User: The target is a porin from Mycobacteriaceae.

Target sequence: MGLPNATHQASATAVKNIGAYISLHTDAGSTQITGSDEAAGITRKQTTWNAGAWNSGLGRFVYTGSEVNIPVAAGTIKGGGIWSAVSSGTFAGSDRFAGGDVIVAGTNGSIDVTPTVMG

Starting minibinder: SDPATRATMLAALRAHLRAAANDDDDDDPYPFDDDDPAAQALGEALLAIVSGGGGDVEPPKLTANSSWSPEQQERVREFVELLRSWRLVFTVR

Model: Every structure and every effect on binding here is computed, with nothing measured.

User: Does histidine in place of the binder's Phe90 weaken or strengthen binding?

Model: It weakens predicted binding. Position 90 is in the binder's strand, but neither version has a reliable placement on the target, so contacts cannot say why. The start remains the working design.

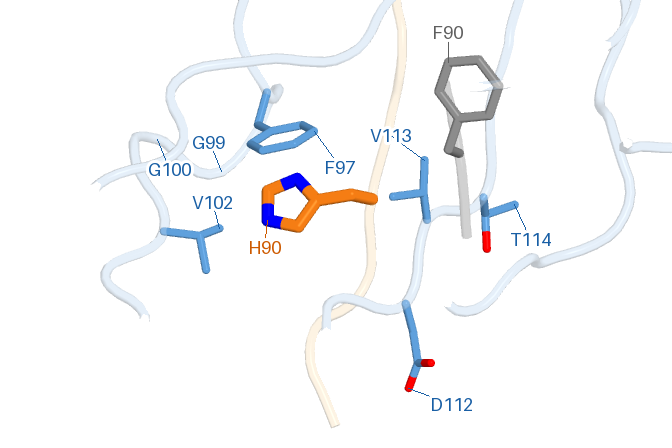
Histidine (orange) in place of Phe90 (gray, from the old binder overlaid on the new pose), with target residues including Phe97 and Val113 in blue. Dashes in these pictures mark polar contacts in a single prediction; the text goes by what most predictions agree on, which may be fewer bonds.

User: In which direction does tyrosine in place of Phe90 push binding?

Model: Downward, in the prediction. Tyrosine keeps the ring and adds a hydroxyl, but the binder's placement is still uncertain and offers no explanation. Phe90 stays.

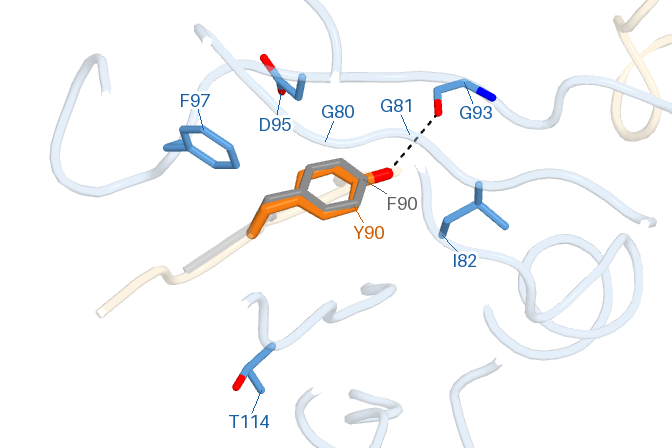
Tyrosine in place of Phe90, with the target's Ile82, Asp95 and Phe97.

User: So if I introduce glutamine in place of Asp2, asparagine in place of Phe90 and tyrosine in place of Arg93, does binding go down?

Model: Yes, it is predicted to drop. Two loop charges and the strand's aromatic ring go at once, and without a trustworthy pose none can be singled out. All three mutations are discarded.

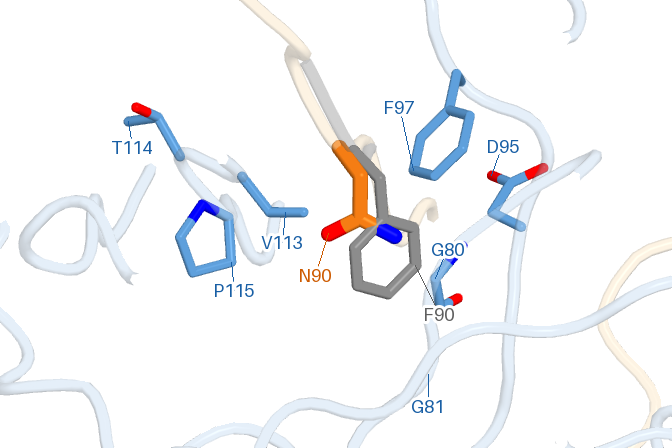
Asparagine in place of Phe90, with the target's Asp95, Phe97 and Val113.

User: What does glutamine in place of Gly53 do to affinity?

Model: It raises predicted affinity, and the binder now settles into a credible pose. This loop glutamine only grazes the target's Thr90, which hardly explains the gain; replacing a flexible glycine may steady the loop. This becomes the working design.

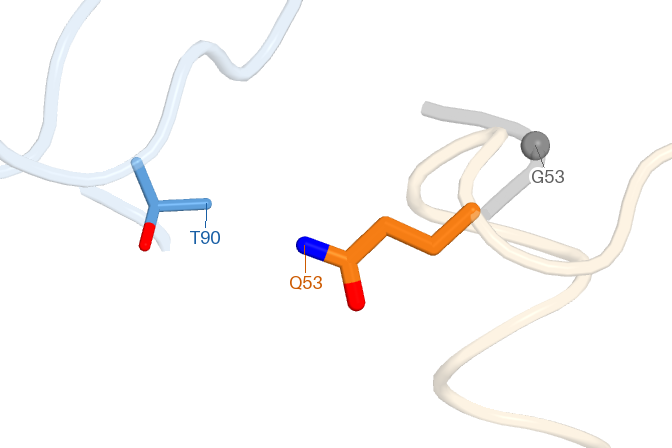
Glutamine in place of Gly53, with the target's Thr90 and the old binder overlaid on the new pose.

User: Does valine in place of Ala20 weaken or strengthen binding?

Model: It weakens modelled binding. Ala20, in the first helix, has no consistent contact with the target, yet with valine the pose becomes uncertain. No lost contact accounts for that, and alanine is kept.

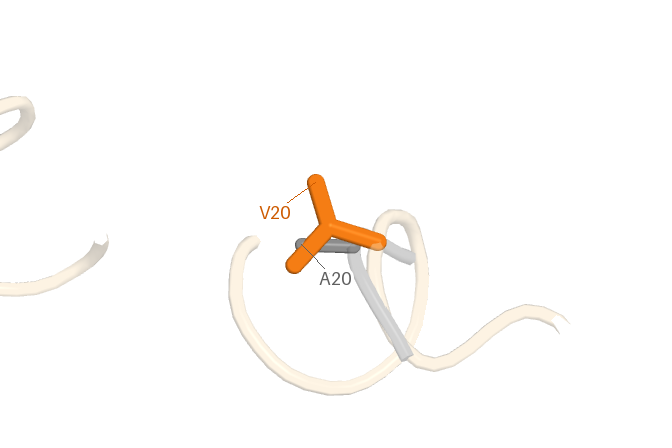
Valine in place of Ala20, with the variant overlaid on the earlier pose and no target residue near enough to draw.

User: Which way does alanine in place of Ser51 push binding?

Model: Nowhere much; the prediction stays about level. In the second helix, serine brushes the target's Ile18, Phe91 and Ala92, while alanine rests against Ile18 alone. The hydroxyl seems dispensable, but removing it brings no clear gain, so Ser51 stays.

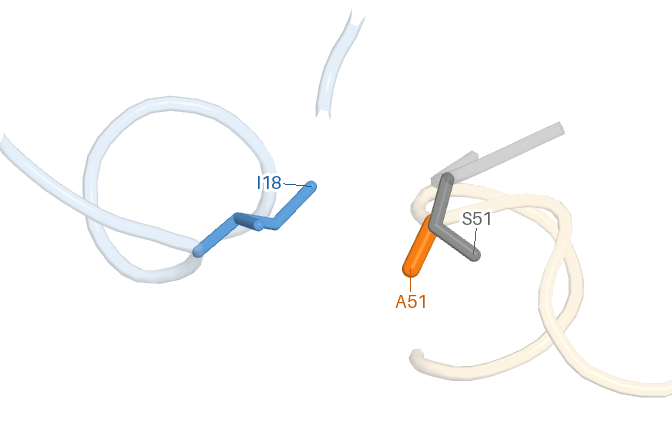
Alanine in place of Ser51, with the target's Ile18.

User: If I introduce serine in place of Asp2, valine in place of Ala20 and serine in place of Trp86, does binding go down?

Model: No, predicted binding goes up, and the pose shifts. At loop position 86, tryptophan's contact with the target's Val15 gives way to a serine hydrogen bond with the target's Ser11. Val20 now meets the target's Pro4, and position 2 loses its faint touch on the target's Asn17.

The binder's Thr8, Met9 and Ala12 come to lie against the target's Ala14, Ile18 and Ala10, respectively. Meanwhile, the binder's Val50 leaves the target's Ala14, its Leu88 leaves the target's Ile82, and its Arg87 moves away from the like-charged target Arg60.

Better seating of the first helix and less repulsion may both help. Val20 was unfavorable alone, so its effect may depend on its companions, and no single mutation can take the credit. All three enter the working design.

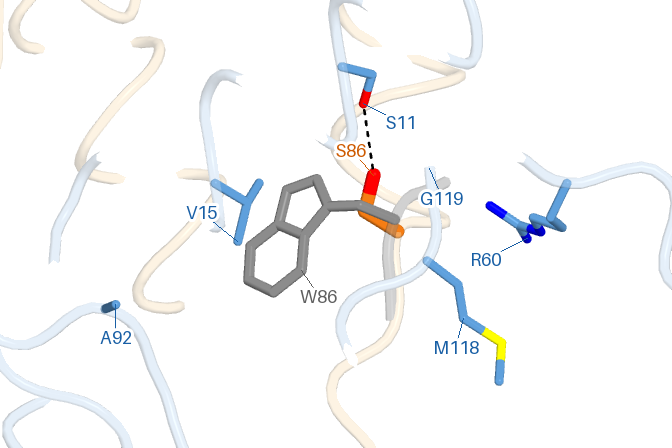
Serine in place of Trp86, with the target's Ser11, Val15 and Arg60.

User: What does tryptophan in place of Leu82 do to affinity?

Model: It sharply reduces predicted affinity. From the third helix, Leu82 nestles among the target's Leu3, Thr7, His8 and Ser11; with tryptophan, no dependable pose remains. The double ring is probably too large for that space, and leucine stays.

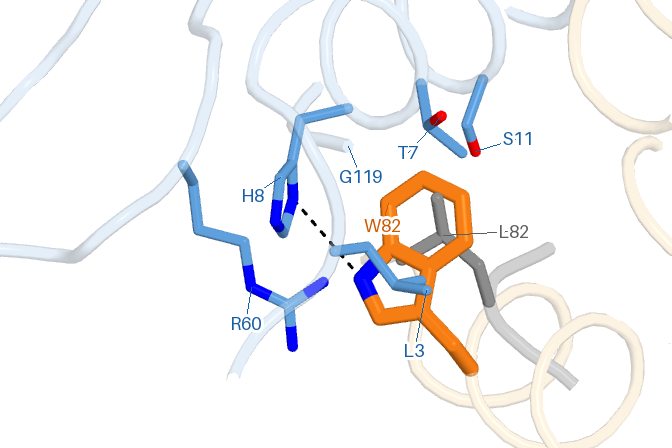
Tryptophan in place of Leu82, with the target's Leu3, Thr7, His8 and Ser11.

User: Does glutamine in place of Arg87 weaken or strengthen binding?

Model: Neither; computed binding is about steady. Both residues hydrogen-bond from the binder's strand to the target's Met118, backbone to backbone, which likely explains why the side chain matters little. The binder's Gln53 also gains a hydrogen bond to the backbone of the target's Ile33, without clear benefit. Arg87 is retained.

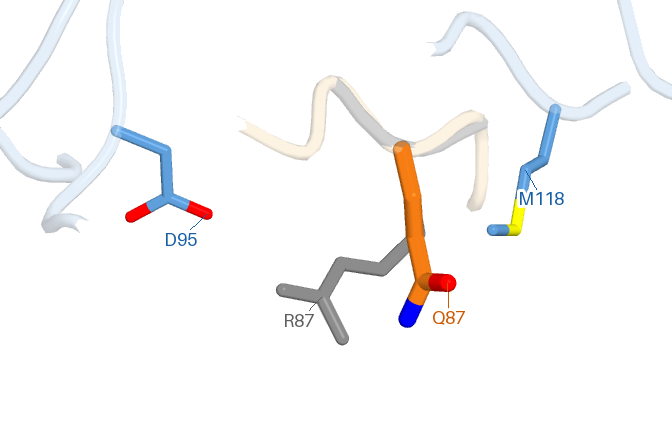
Glutamine in place of Arg87, with the target's Asp95 and Met118.

User: In which direction does alanine in place of Leu47 push binding?

Model: Downward, according to the prediction. Leucine reaches from the second helix to the target's Ile18 and Thr90, whereas alanine makes no lasting contact. A methyl group appears too short to cover that patch, so Leu47 remains.

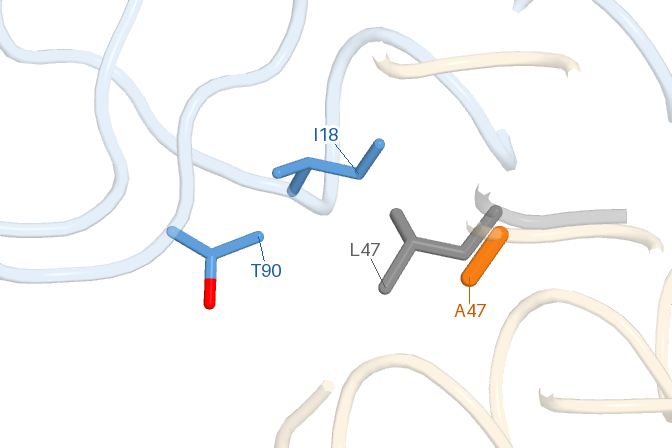
Alanine in place of Leu47, with the target's Ile18 and Thr90.

User: So with methionine in place of Ala15, tryptophan in place of Gly52 and asparagine in place of Glu78, does binding go down?

Model: Yes, it is expected to drop steeply, and the pose becomes unreliable. Beforehand, the binder's Ala15 and Gly52 skim the target's Ala10 and Ile33, and its Glu78 leans on the target's Leu3. Added bulk at the first two helical positions or shorter reach at the last could be responsible. None is carried forward.

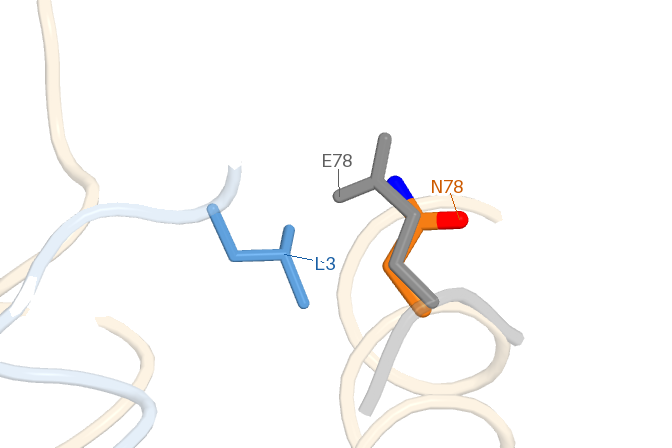
Asparagine in place of Glu78, with the target's Leu3 and the variant overlaid on the earlier pose.

User: What happens to affinity with phenylalanine in place of Ala12, phenylalanine in place of Thr91 and tryptophan in place of Val92?

Model: Predicted affinity falls heavily, leaving no convincing pose. In the working design, Ala12 sits against the target's Ala10, Thr91 pairs its backbone with the target's Thr114, and Val92 tucks among the target's Phe97, Val102 and Ile111. Large rings may crowd these close fits, though the step cannot show which matters. The smaller residues stay.

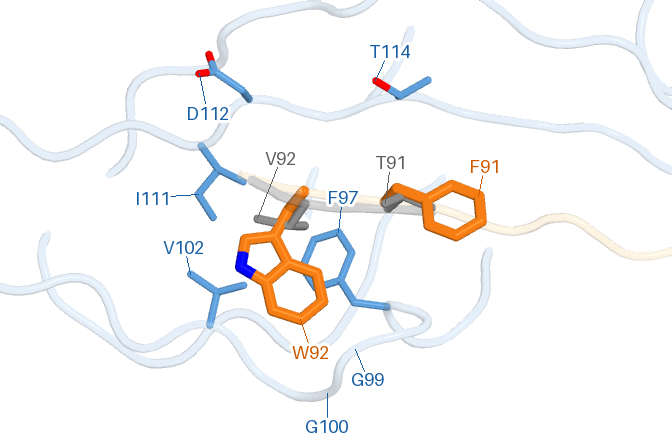
Tryptophan in place of Val92 and phenylalanine in place of Thr91, with the target's Phe97, Val102, Ile111 and Thr114.

User: Does isoleucine in place of Leu83 weaken or strengthen binding?

Model: It greatly weakens predicted binding, and the placement turns uncertain. Leu83 only lightly touches the target's Ser11 and Val15, too little to explain so large a loss. Isoleucine branches closer to the backbone, which may upset how the third helix fits here. Leucine is kept.

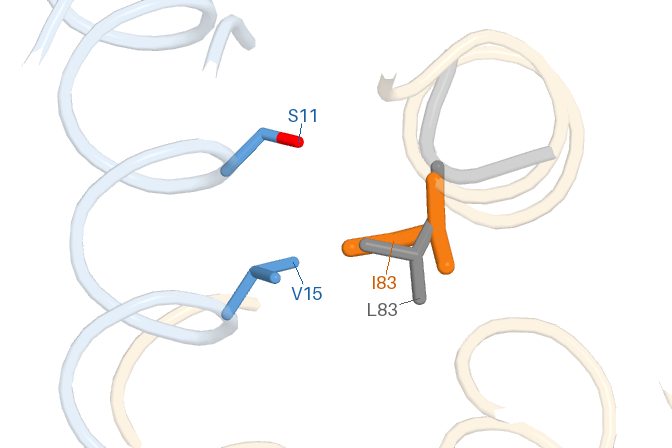
Isoleucine in place of Leu83, with the target's Ser11 and Val15.

User: Which way does glutamine in place of Ser85 push binding?

Model: Predicted binding stays roughly put. At the end of the third helix, serine hydrogen-bonds to the target's Arg60 through both backbone and side chain. Glutamine keeps only the backbone bond, suggesting that the hydroxyl adds little. The working design is unchanged.

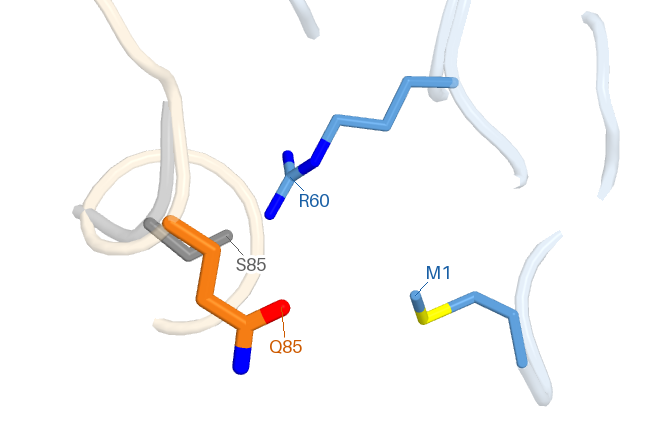
Glutamine in place of Ser85, with the target's Met1 and Arg60.

User: If I introduce isoleucine in place of Thr8, does binding go down?

Model: No, predicted binding rises substantially. Threonine in the first helix lies against the target's Ala14; isoleucine keeps that contact and extends to the target's Asn17, although the binder's Met9 loses the target's Ile18. A longer, wholly nonpolar side chain probably covers this helical surface better. Ile8 joins the working design.

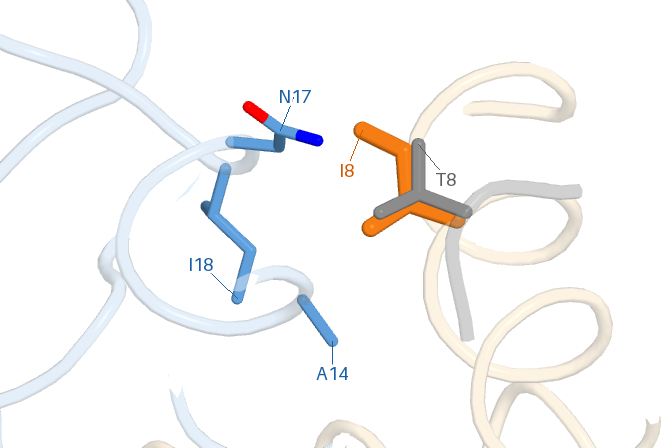
Isoleucine in place of Thr8, with the target's Ala14, Asn17 and Ile18.

User: What do threonine in place of Pro31, threonine in place of Leu62 and serine in place of Arg75 do to affinity?

Model: They reduce computed affinity. These positions, two in loops and one in the third helix, have no persistent target contact before or after. Elsewhere, the binder's Gln53 and Leu83 settle against the target's Ile33 and Ser11, while its Ser51 loses the target's Phe91. Those changes do not clearly explain the decline, which may arise within the binder's fold. The mutations are left out.

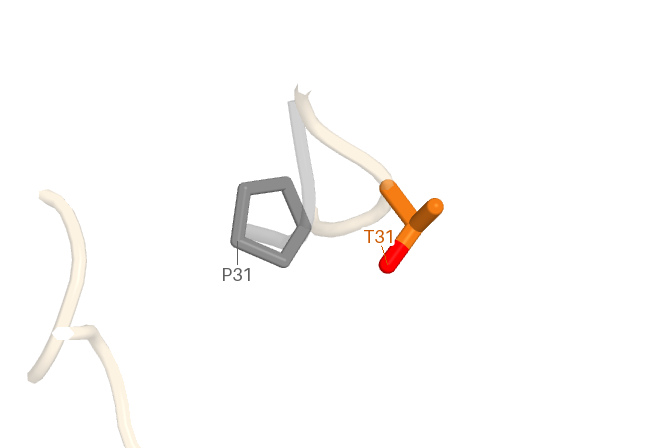
Threonine in place of Pro31, with no target residue near enough to draw.

User: Which design comes out best overall?

Model: The one carrying Ser2, Ile8, Val20, Gln53 and Ser86. It is predicted to bind far better than the start, with a confidently modelled interface.

Final sequence: SSPATRAIMLAALRAHLRAVANDDDDDDPYPFDDDDPAAQALGEALLAIVSGQGGDVEPPKLTANSSWSPEQQERVREFVELLRSSRLVFTVR

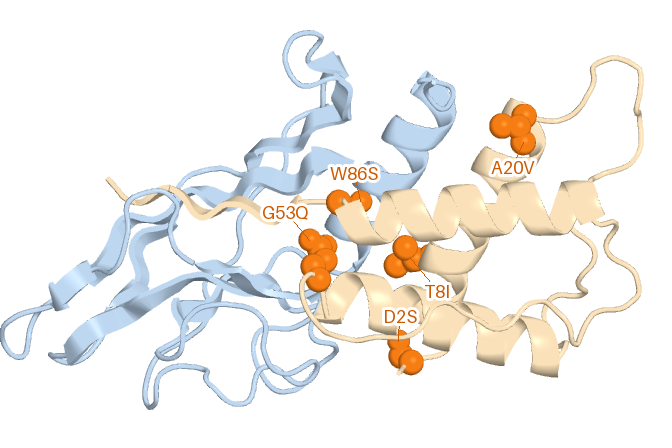
The whole final complex, with the target pale blue, the binder pale orange and side chains that differ from the start as orange spheres.

User: What does this target want from a binder?

Model: The predictions favor a strand that pairs with the target's own, supported by closely fitted helices. The binder's Arg87, Val89, Thr91 and Arg93 make backbone hydrogen bonds to the target's Met118, Thr116, Thr114 and Asp112. Arg93 adds salt bridges to the target's Glu67 and Asp112. Phe90 lies in a pocket including the target's Ile82, Phe97, Val113 and Pro115, with compact, nonpolar Val92 nearby. Phenylalanine is preferred over histidine or tyrosine at position 90, though that comparison rests on uncertain poses.

On the helices, the predictions favor medium-sized nonpolar side chains: Ile8 against the target's Ala14 and Asn17, Leu47 against its Thr90, Leu82 between its Leu3 and Ser11, and leucine at position 83. Small, polar Ser86 suits the target's Ser11, but is supported only together with Ser2 and Val20. Gln53 appears to help indirectly, while binder positions 51, 85 and 87 each tolerate the substitution tried.

They disfavor tryptophan at binder position 82, isoleucine at 83, alanine at 47, and combinations that put bulky residues where small ones sit close to the target. Even mutations away from the interface can lower predicted binding.